Client: Which surface does this nanobody cover? The target is a SnoaL-like domain-containing protein from Bacillaceae.

Target: MTFRQALTFHLNSVMKKNITDFDSTIHPVSISLVLGNGKLIQSREEFIRFHEDWFADNDWCIEFEVINTRETEQMASALLYVHYDDFDEKGNPYQLNYYLHLLFENVNGKWLLVFDQNTNIR

Starting nanobody: QVQLQESGGGLVQPGGSLRLSCAASGDTSSIYLMGWYRQAPGHQRELVAVKGRRGLTYYTESVKGRFTISRDNARKMVYLQMNSLKPEDTAVYYCNAGLLGIIGLDESDFDYWGQGTQVTVSS

A model of the two together, with the target as the first chain:
């Protein structure tokens, strides 16, 4: 599987809210998530639980623009622009746009996510 | 299968306007992205504009502020309003459709292509 195929599979698992497919793209030991508010998650269990809770919400939708990628034999990264739409606690629609940086490690021919960083656009 | 049919091309003077239309037919319920590529003589195809089903909107830098993409899901149409046209905008314009809400990798983001419509901006 090429990095491009792995990136597409990972992003599509988020778009479809498929936690089983999503989990299959995450490194078995090493994963870090930096949220837009600066919160750091480094527990794989907490990382998966965070996404389980998020994917259970049917109200939001997400779309991706790949800005650039970098790839070596062992590591690859993608910088993305994200369009996210949802509803606030009052039921009003709102939209967010932010940058997403993903880092993947090649583990025996499989590209697995090791780092996920979100940066809000002010 | 999806078929795309462009219309609205033609000859226009610099500063003029044209509106391109693209009608989608067939199994259109699977379409997520609709957009436009263009190809000038002697140049590679370039992505011009894309509209996602949910609000993702892309414009190449050279057309920002002059071109507007819009989408009518009920009529299965996408439009490109082209204002303040320049000779550099002269190209064959292709309507495109893609099945995933991901853009920016390459032309394979788009699964279906129209046959193209010529836009000529002559001084």

Consultant: It covers a helical face, including the target's R4, T8, L11 and M15, and neighbouring strands carrying C61, E63 to V66, H83 and D85. Numbering runs sequentially along each chain, not by an antibody scheme. All structures and binding effects here are computed, not measured.

Client: With the starting nanobody as the baseline, what does G52A do?

Consultant: It is predicted to destabilize the complex severely. G52, in CDR2, only grazes the target's E63, yet adding a methyl group leaves no reliable binding pose. The loop may need glycine's small size or backbone freedom.

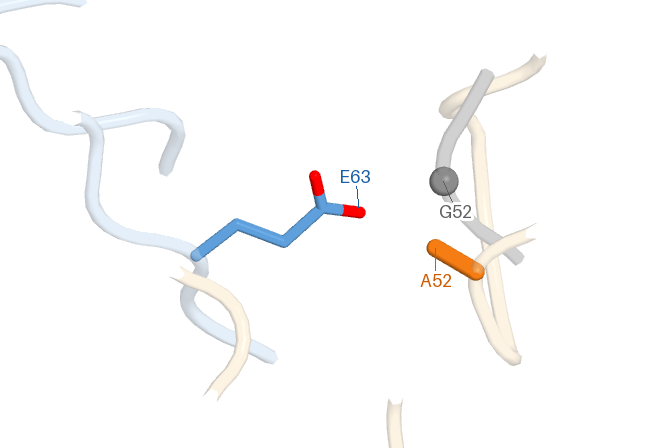
G52A near the target's E63, with the old side chain gray, the new one orange and target residues blue. Here and below, any dashes link polar atoms that lie close in one sampled model; the description keeps to bonds found in a majority of the models.

Client: And L105S/S108P, in CDR3?

Consultant: A large destabilization is predicted. L105 lies against the target's R4 and V66, while S108 brushes R4. The mutant's placement is uncertain. Serine gives up nonpolar surface and proline constrains the backbone, so either could be responsible.

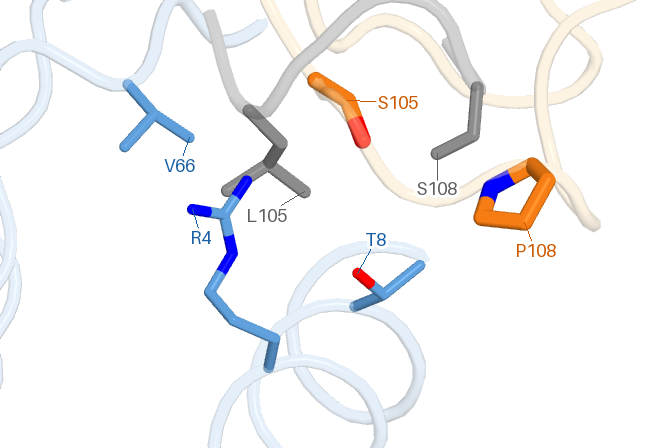
L105S/S108P with the target's R4, T8 and V66.

Client: What about G52R/L100S/G101S?

Consultant: These are predicted to destabilize the complex greatly, leaving no dependable pose. In the baseline's CDR3, L100 skims the target's T8 and N12, and G101 forms a backbone hydrogen bond with its F64. Serine might disturb that pairing, but losing G52 could suffice.

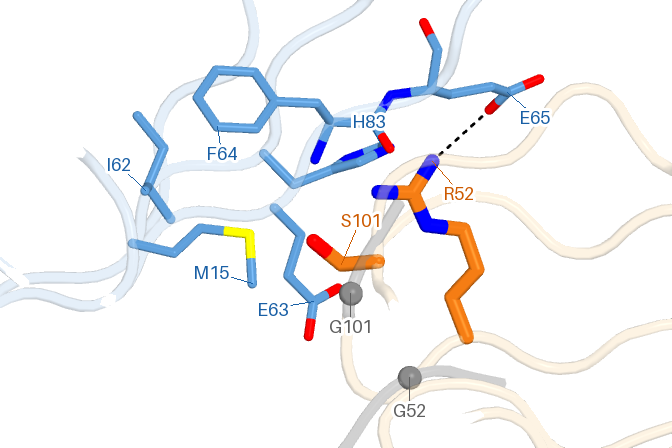
G101S and G52R amid target residues including M15, E63 and F64.

Client: How does Y32N/G52L/G55R fare?

Consultant: The prediction is a much less stable complex, with no trustworthy pose. Y32, in CDR1, rests against the target's M15 and E63, and G55, in CDR2, lightly touches its E63 and H83. Removing a ring while enlarging both glycines offers several possible causes.

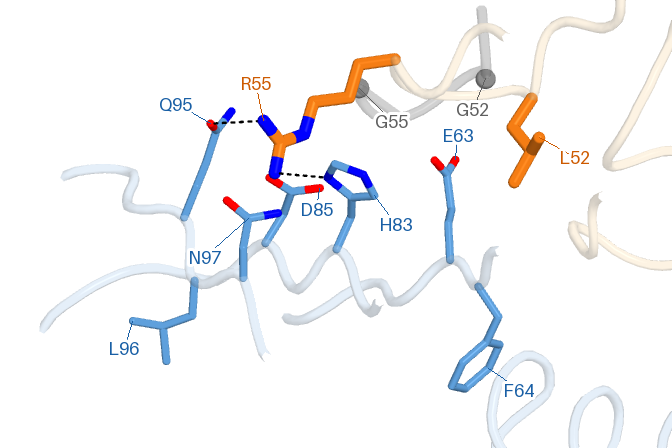
G55R and G52L near the target's E63, F64, H83 and D85.

Client: What happens with Y32E/G52Y/I103R?

Consultant: They are predicted to destabilize the complex sharply, and its geometry is unresolved. I103, in CDR3, pairs its backbone with the target's F64 and V66 and lies against E65. Arginine could in principle suit E65, but this design also replaces G52 and puts an acid near the target's acidic E63.

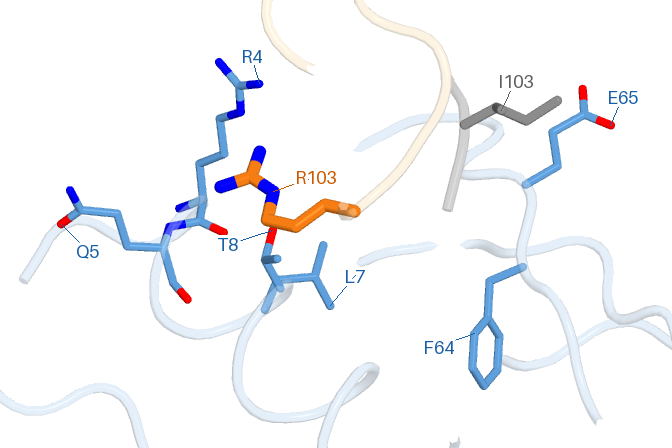
I103R laid onto the earlier design's pose, near the target's R4, T8, F64 and E65.

Client: And L56F/S108D?

Consultant: Strong destabilization is predicted, without a credible pose. L56, in CDR2, contacts the target's E63 and hydrogen-bonds to it through the backbone. Phenylalanine may fit poorly there. Aspartate might be expected to suit the target's R4, but its separate effect is unknown.

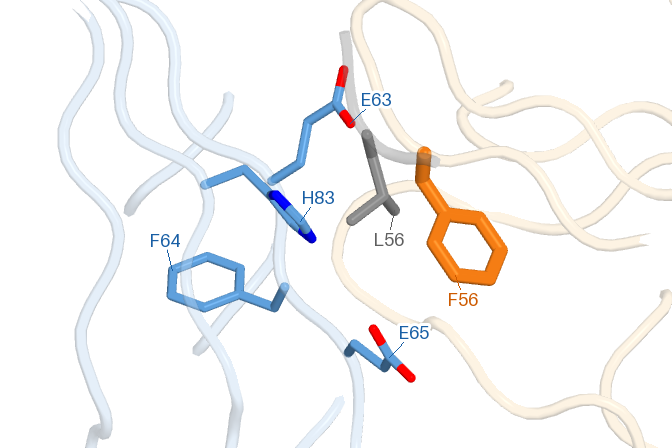
L56F with the target's E63, F64, E65 and H83.

Client: What does G101L do alone?

Consultant: It is predicted to destabilize the complex heavily. The backbone bond from G101 to the target's F64 gives way to an uncertain pose. Such close main-chain pairing probably leaves little space for a side chain, consistent with the earlier serine design.

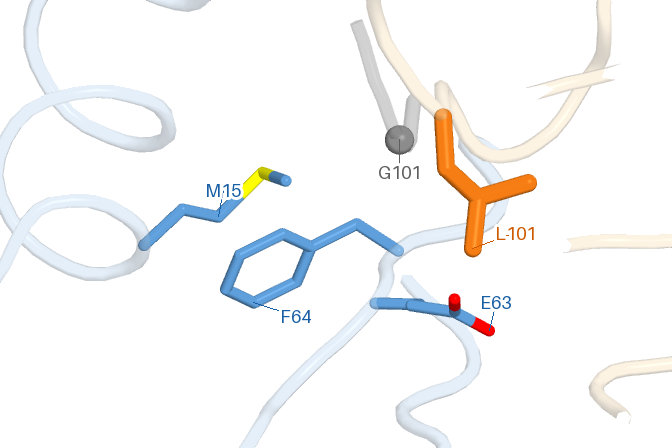
G101L laid onto the earlier design's pose, beside the target's M15, E63 and F64.

Client: And G52F alone?

Consultant: That is predicted to destabilize the complex drastically. Glycine's faint contact with the target's E63 is replaced by no convincing arrangement. Since alanine also fares badly, the requirement seems to be glycine itself.

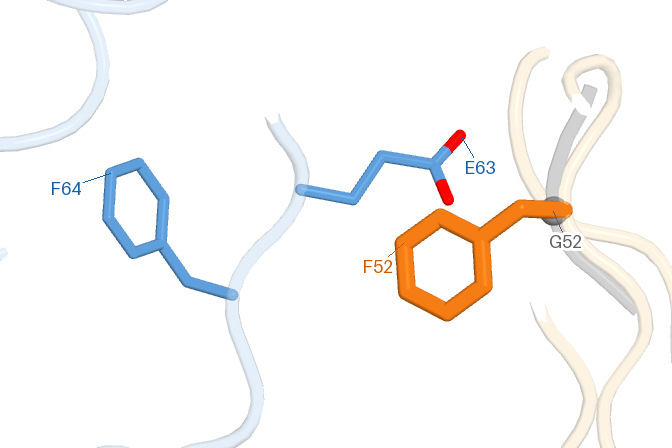
G52F laid onto the earlier design's pose, beside the target's E63 and F64.

Client: What of Y32K/G101K/I102L?

Consultant: The complex is predicted to be far less stable, with no settled pose. I102, in CDR3, nestles among the target's T8, L11, M15 and F64, a largely hydrophobic patch. Leucine keeps that chemistry with different branching, but the loss of G101 or Y32 could mask its effect.

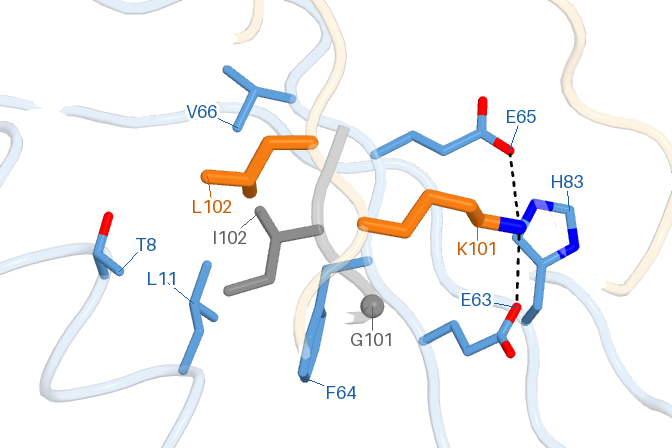
I102L and G101K amid target residues including T8, L11, E63 and F64.

Client: How about L56H/Y58V/G104F?

Consultant: Together they are predicted to stabilize the complex, and become the baseline. H56 keeps the backbone bond to the target's E63, hydrogen-bonds to E65 and contacts Y81 and H83. V58, in CDR2, meets E65 as tyrosine does. In CDR3, where G104 hardly reaches the target's V66, F104 lies against both R4 and V66, while the binder's L105 loses its V66 contact. The ring plausibly fills unused space, though this design cannot apportion credit.

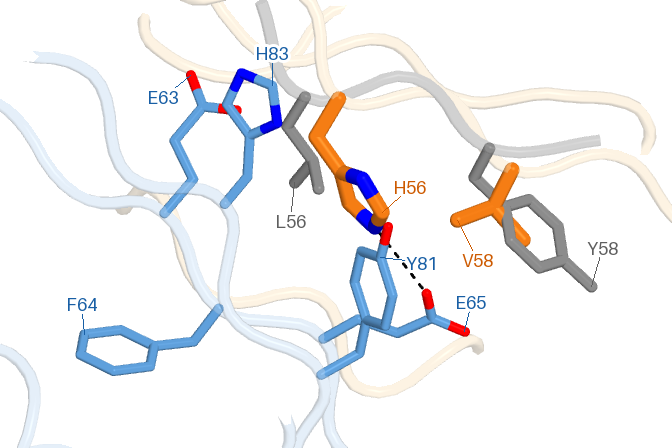
L56H and Y58V with the target's E63, F64, E65, Y81 and H83.

Client: From there, what does I102F/F104M/S108Q do?

Consultant: It is predicted to destabilize the complex substantially, and no pose is well supported. Phenylalanine may overfill the patch that I102 occupies, methionine removes the ring against the target's R4 and V66, and glutamine may disrupt the hydrogen bond S108 now makes to R4.

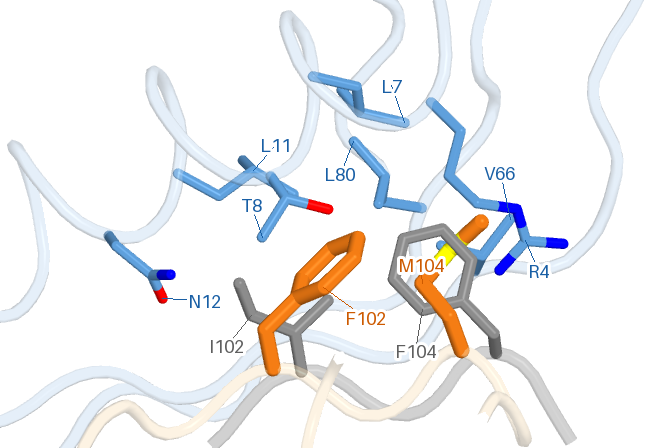
I102F and F104M among target residues including R4, T8, L11 and V66.

Client: And F104Y?

Consultant: This mutation is predicted to stabilize the complex and is carried forward. Tyrosine retains the contacts with the target's R4 and V66 and adds a hydrogen bond to T8. Only a hydroxyl is added, so that bond is the likely reason.

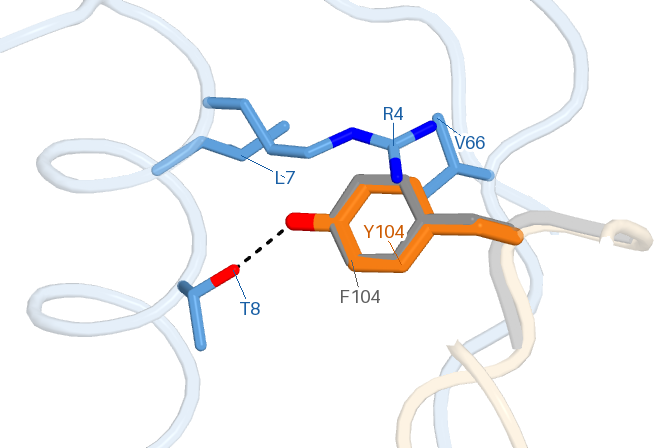
F104Y with the target's R4, L7, T8 and V66.

Client: What does V58M give?

Consultant: A large predicted destabilization. Methionine makes fuller contact with the target's E65, which valine only brushes in this baseline, but the binder's Y32 loses a hydrogen bond to E63. The longer side chain may shift the fit, so more local contact need not help.

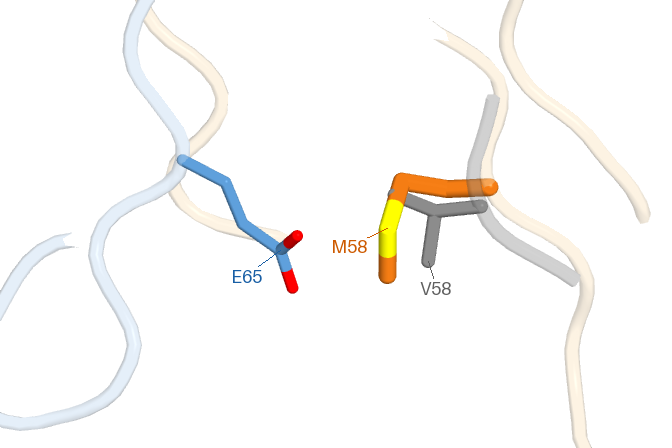
V58M beside the target's E65.

Client: What about Y32W/Y104D?

Consultant: The pair is predicted to destabilize the complex profoundly, leaving its placement in doubt. Tryptophan is bulkier and lacks the hydroxyl of Y32, which contacts the target's M15 and hydrogen-bonds to E63. Aspartate could attract the target's R4, but sacrifices the ring covering R4 and V66.

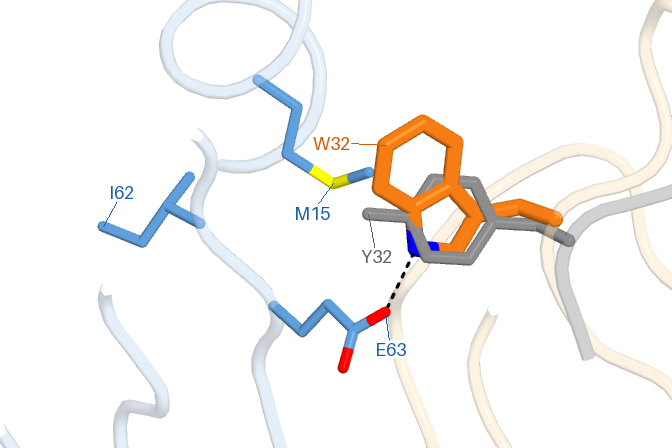
Y32W near the target's M15, I62 and E63.

Client: And Y32V/R54E/Y104N?

Consultant: Major destabilization is predicted, again without a reliable pose. R54, in CDR2, lies along the target's C61 and E63, makes backbone hydrogen bonds to E63 and H83, and forms a salt bridge with D85. Glutamate would probably repel those acids, although both tyrosine rings disappear too.

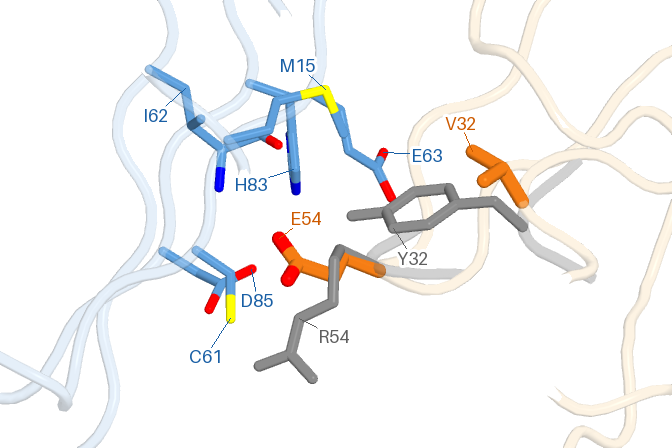
R54E and Y32V laid onto the earlier design's pose, near the target's M15, C61, E63 and D85.

Client: What does V58Y do?

Consultant: It is predicted to destabilize the complex, so valine stays. Both residues make only glancing contact with the target's E65, so the contacts do not explain the difference. Taken with methionine, it suggests that a compact side chain fits better.

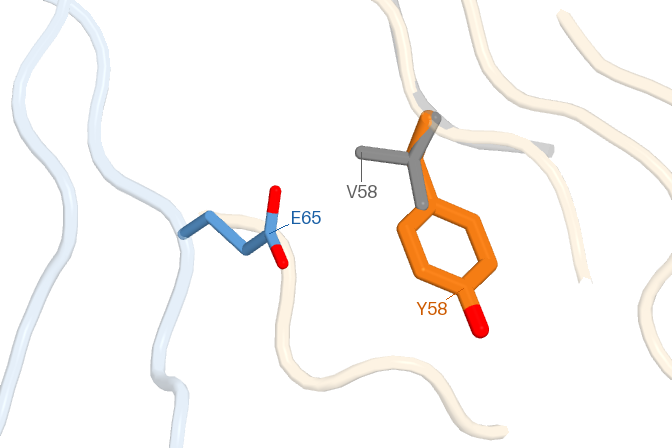
V58Y beside the target's E65.

Client: And H56L/L105R?

Consultant: These are predicted to stabilize the complex greatly, making a new baseline. L56 gives up histidine's hydrogen bond to the target's E65, keeps the backbone bond to E63, and lies across E63, F64, E65, Y81 and H83. R105 forms a salt bridge with E65, which L105 merely skims, and the binder's V58 now contacts E65 more fully. Arginine may take over as the acid's partner while leucine supplies packing, but their contributions are not separated.

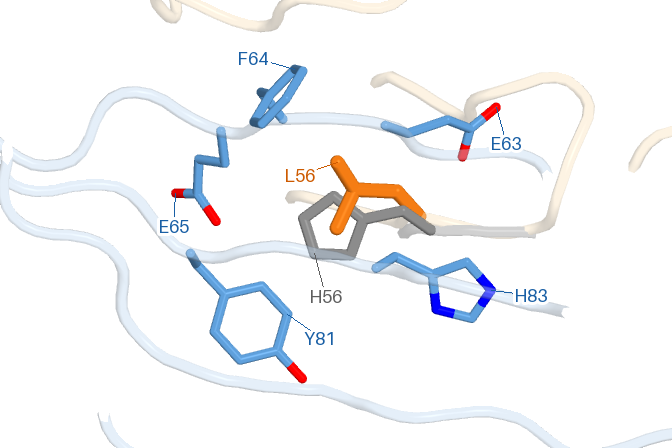
H56L with the target's E63, F64, E65, Y81 and H83.

Client: Which design is best overall?

Consultant: That one, which differs from the start by Y58V/G104Y/L105R. Its complex is predicted to be far more stable, with a confidently modelled interface.

Final nanobody: QVQLQESGGGLVQPGGSLRLSCAASGDTSSIYLMGWYRQAPGHQRELVAVKGRRGLTVYTESVKGRFTISRDNARKMVYLQMNSLKPEDTAVYYCNAGLLGIIYRDESDFDYWGQGTQVTVSS

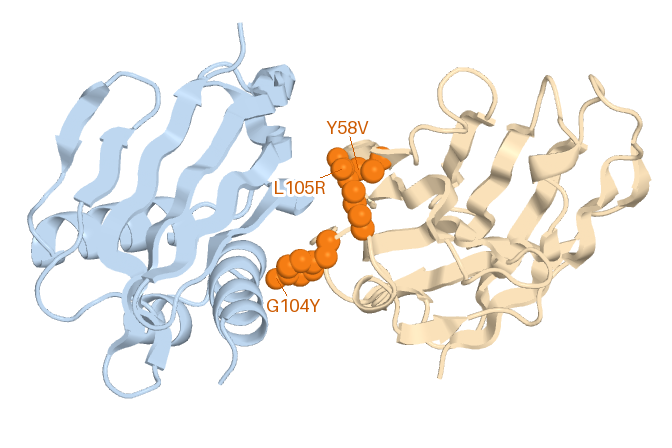
The whole final complex, with the target pale blue, the binder pale orange and side chains that differ from the start as orange spheres.

Client: So what does this target want from a binder?

Consultant: The predictions favor backbone pairing between the binder's G101 and I103 and the target's F64 and V66, with CDR2 backbone bonds to E63. On the helical side, they favor the binder's hydrophobic I102 against L11 and M15, Y32 against M15, and Y104 covering R4 and V66 while hydrogen-bonding to T8.

Charges are complementary in the best model: the binder's R54 meets D85, R105 meets E65, and D106 meets R4, which S108 also hydrogen-bonds. Leucine at binder position 56 and compact valine at 58 cover the strand surface around E65.

The predictions argue most directly against replacing the binder's G52 or G101, or enlarging V58. Designs that replace its Y32, I102 or S108, reverse the charge of R54, or remove the ring at 104 also fare badly, but those mutations always come with others, so they warrant caution rather than individual blame.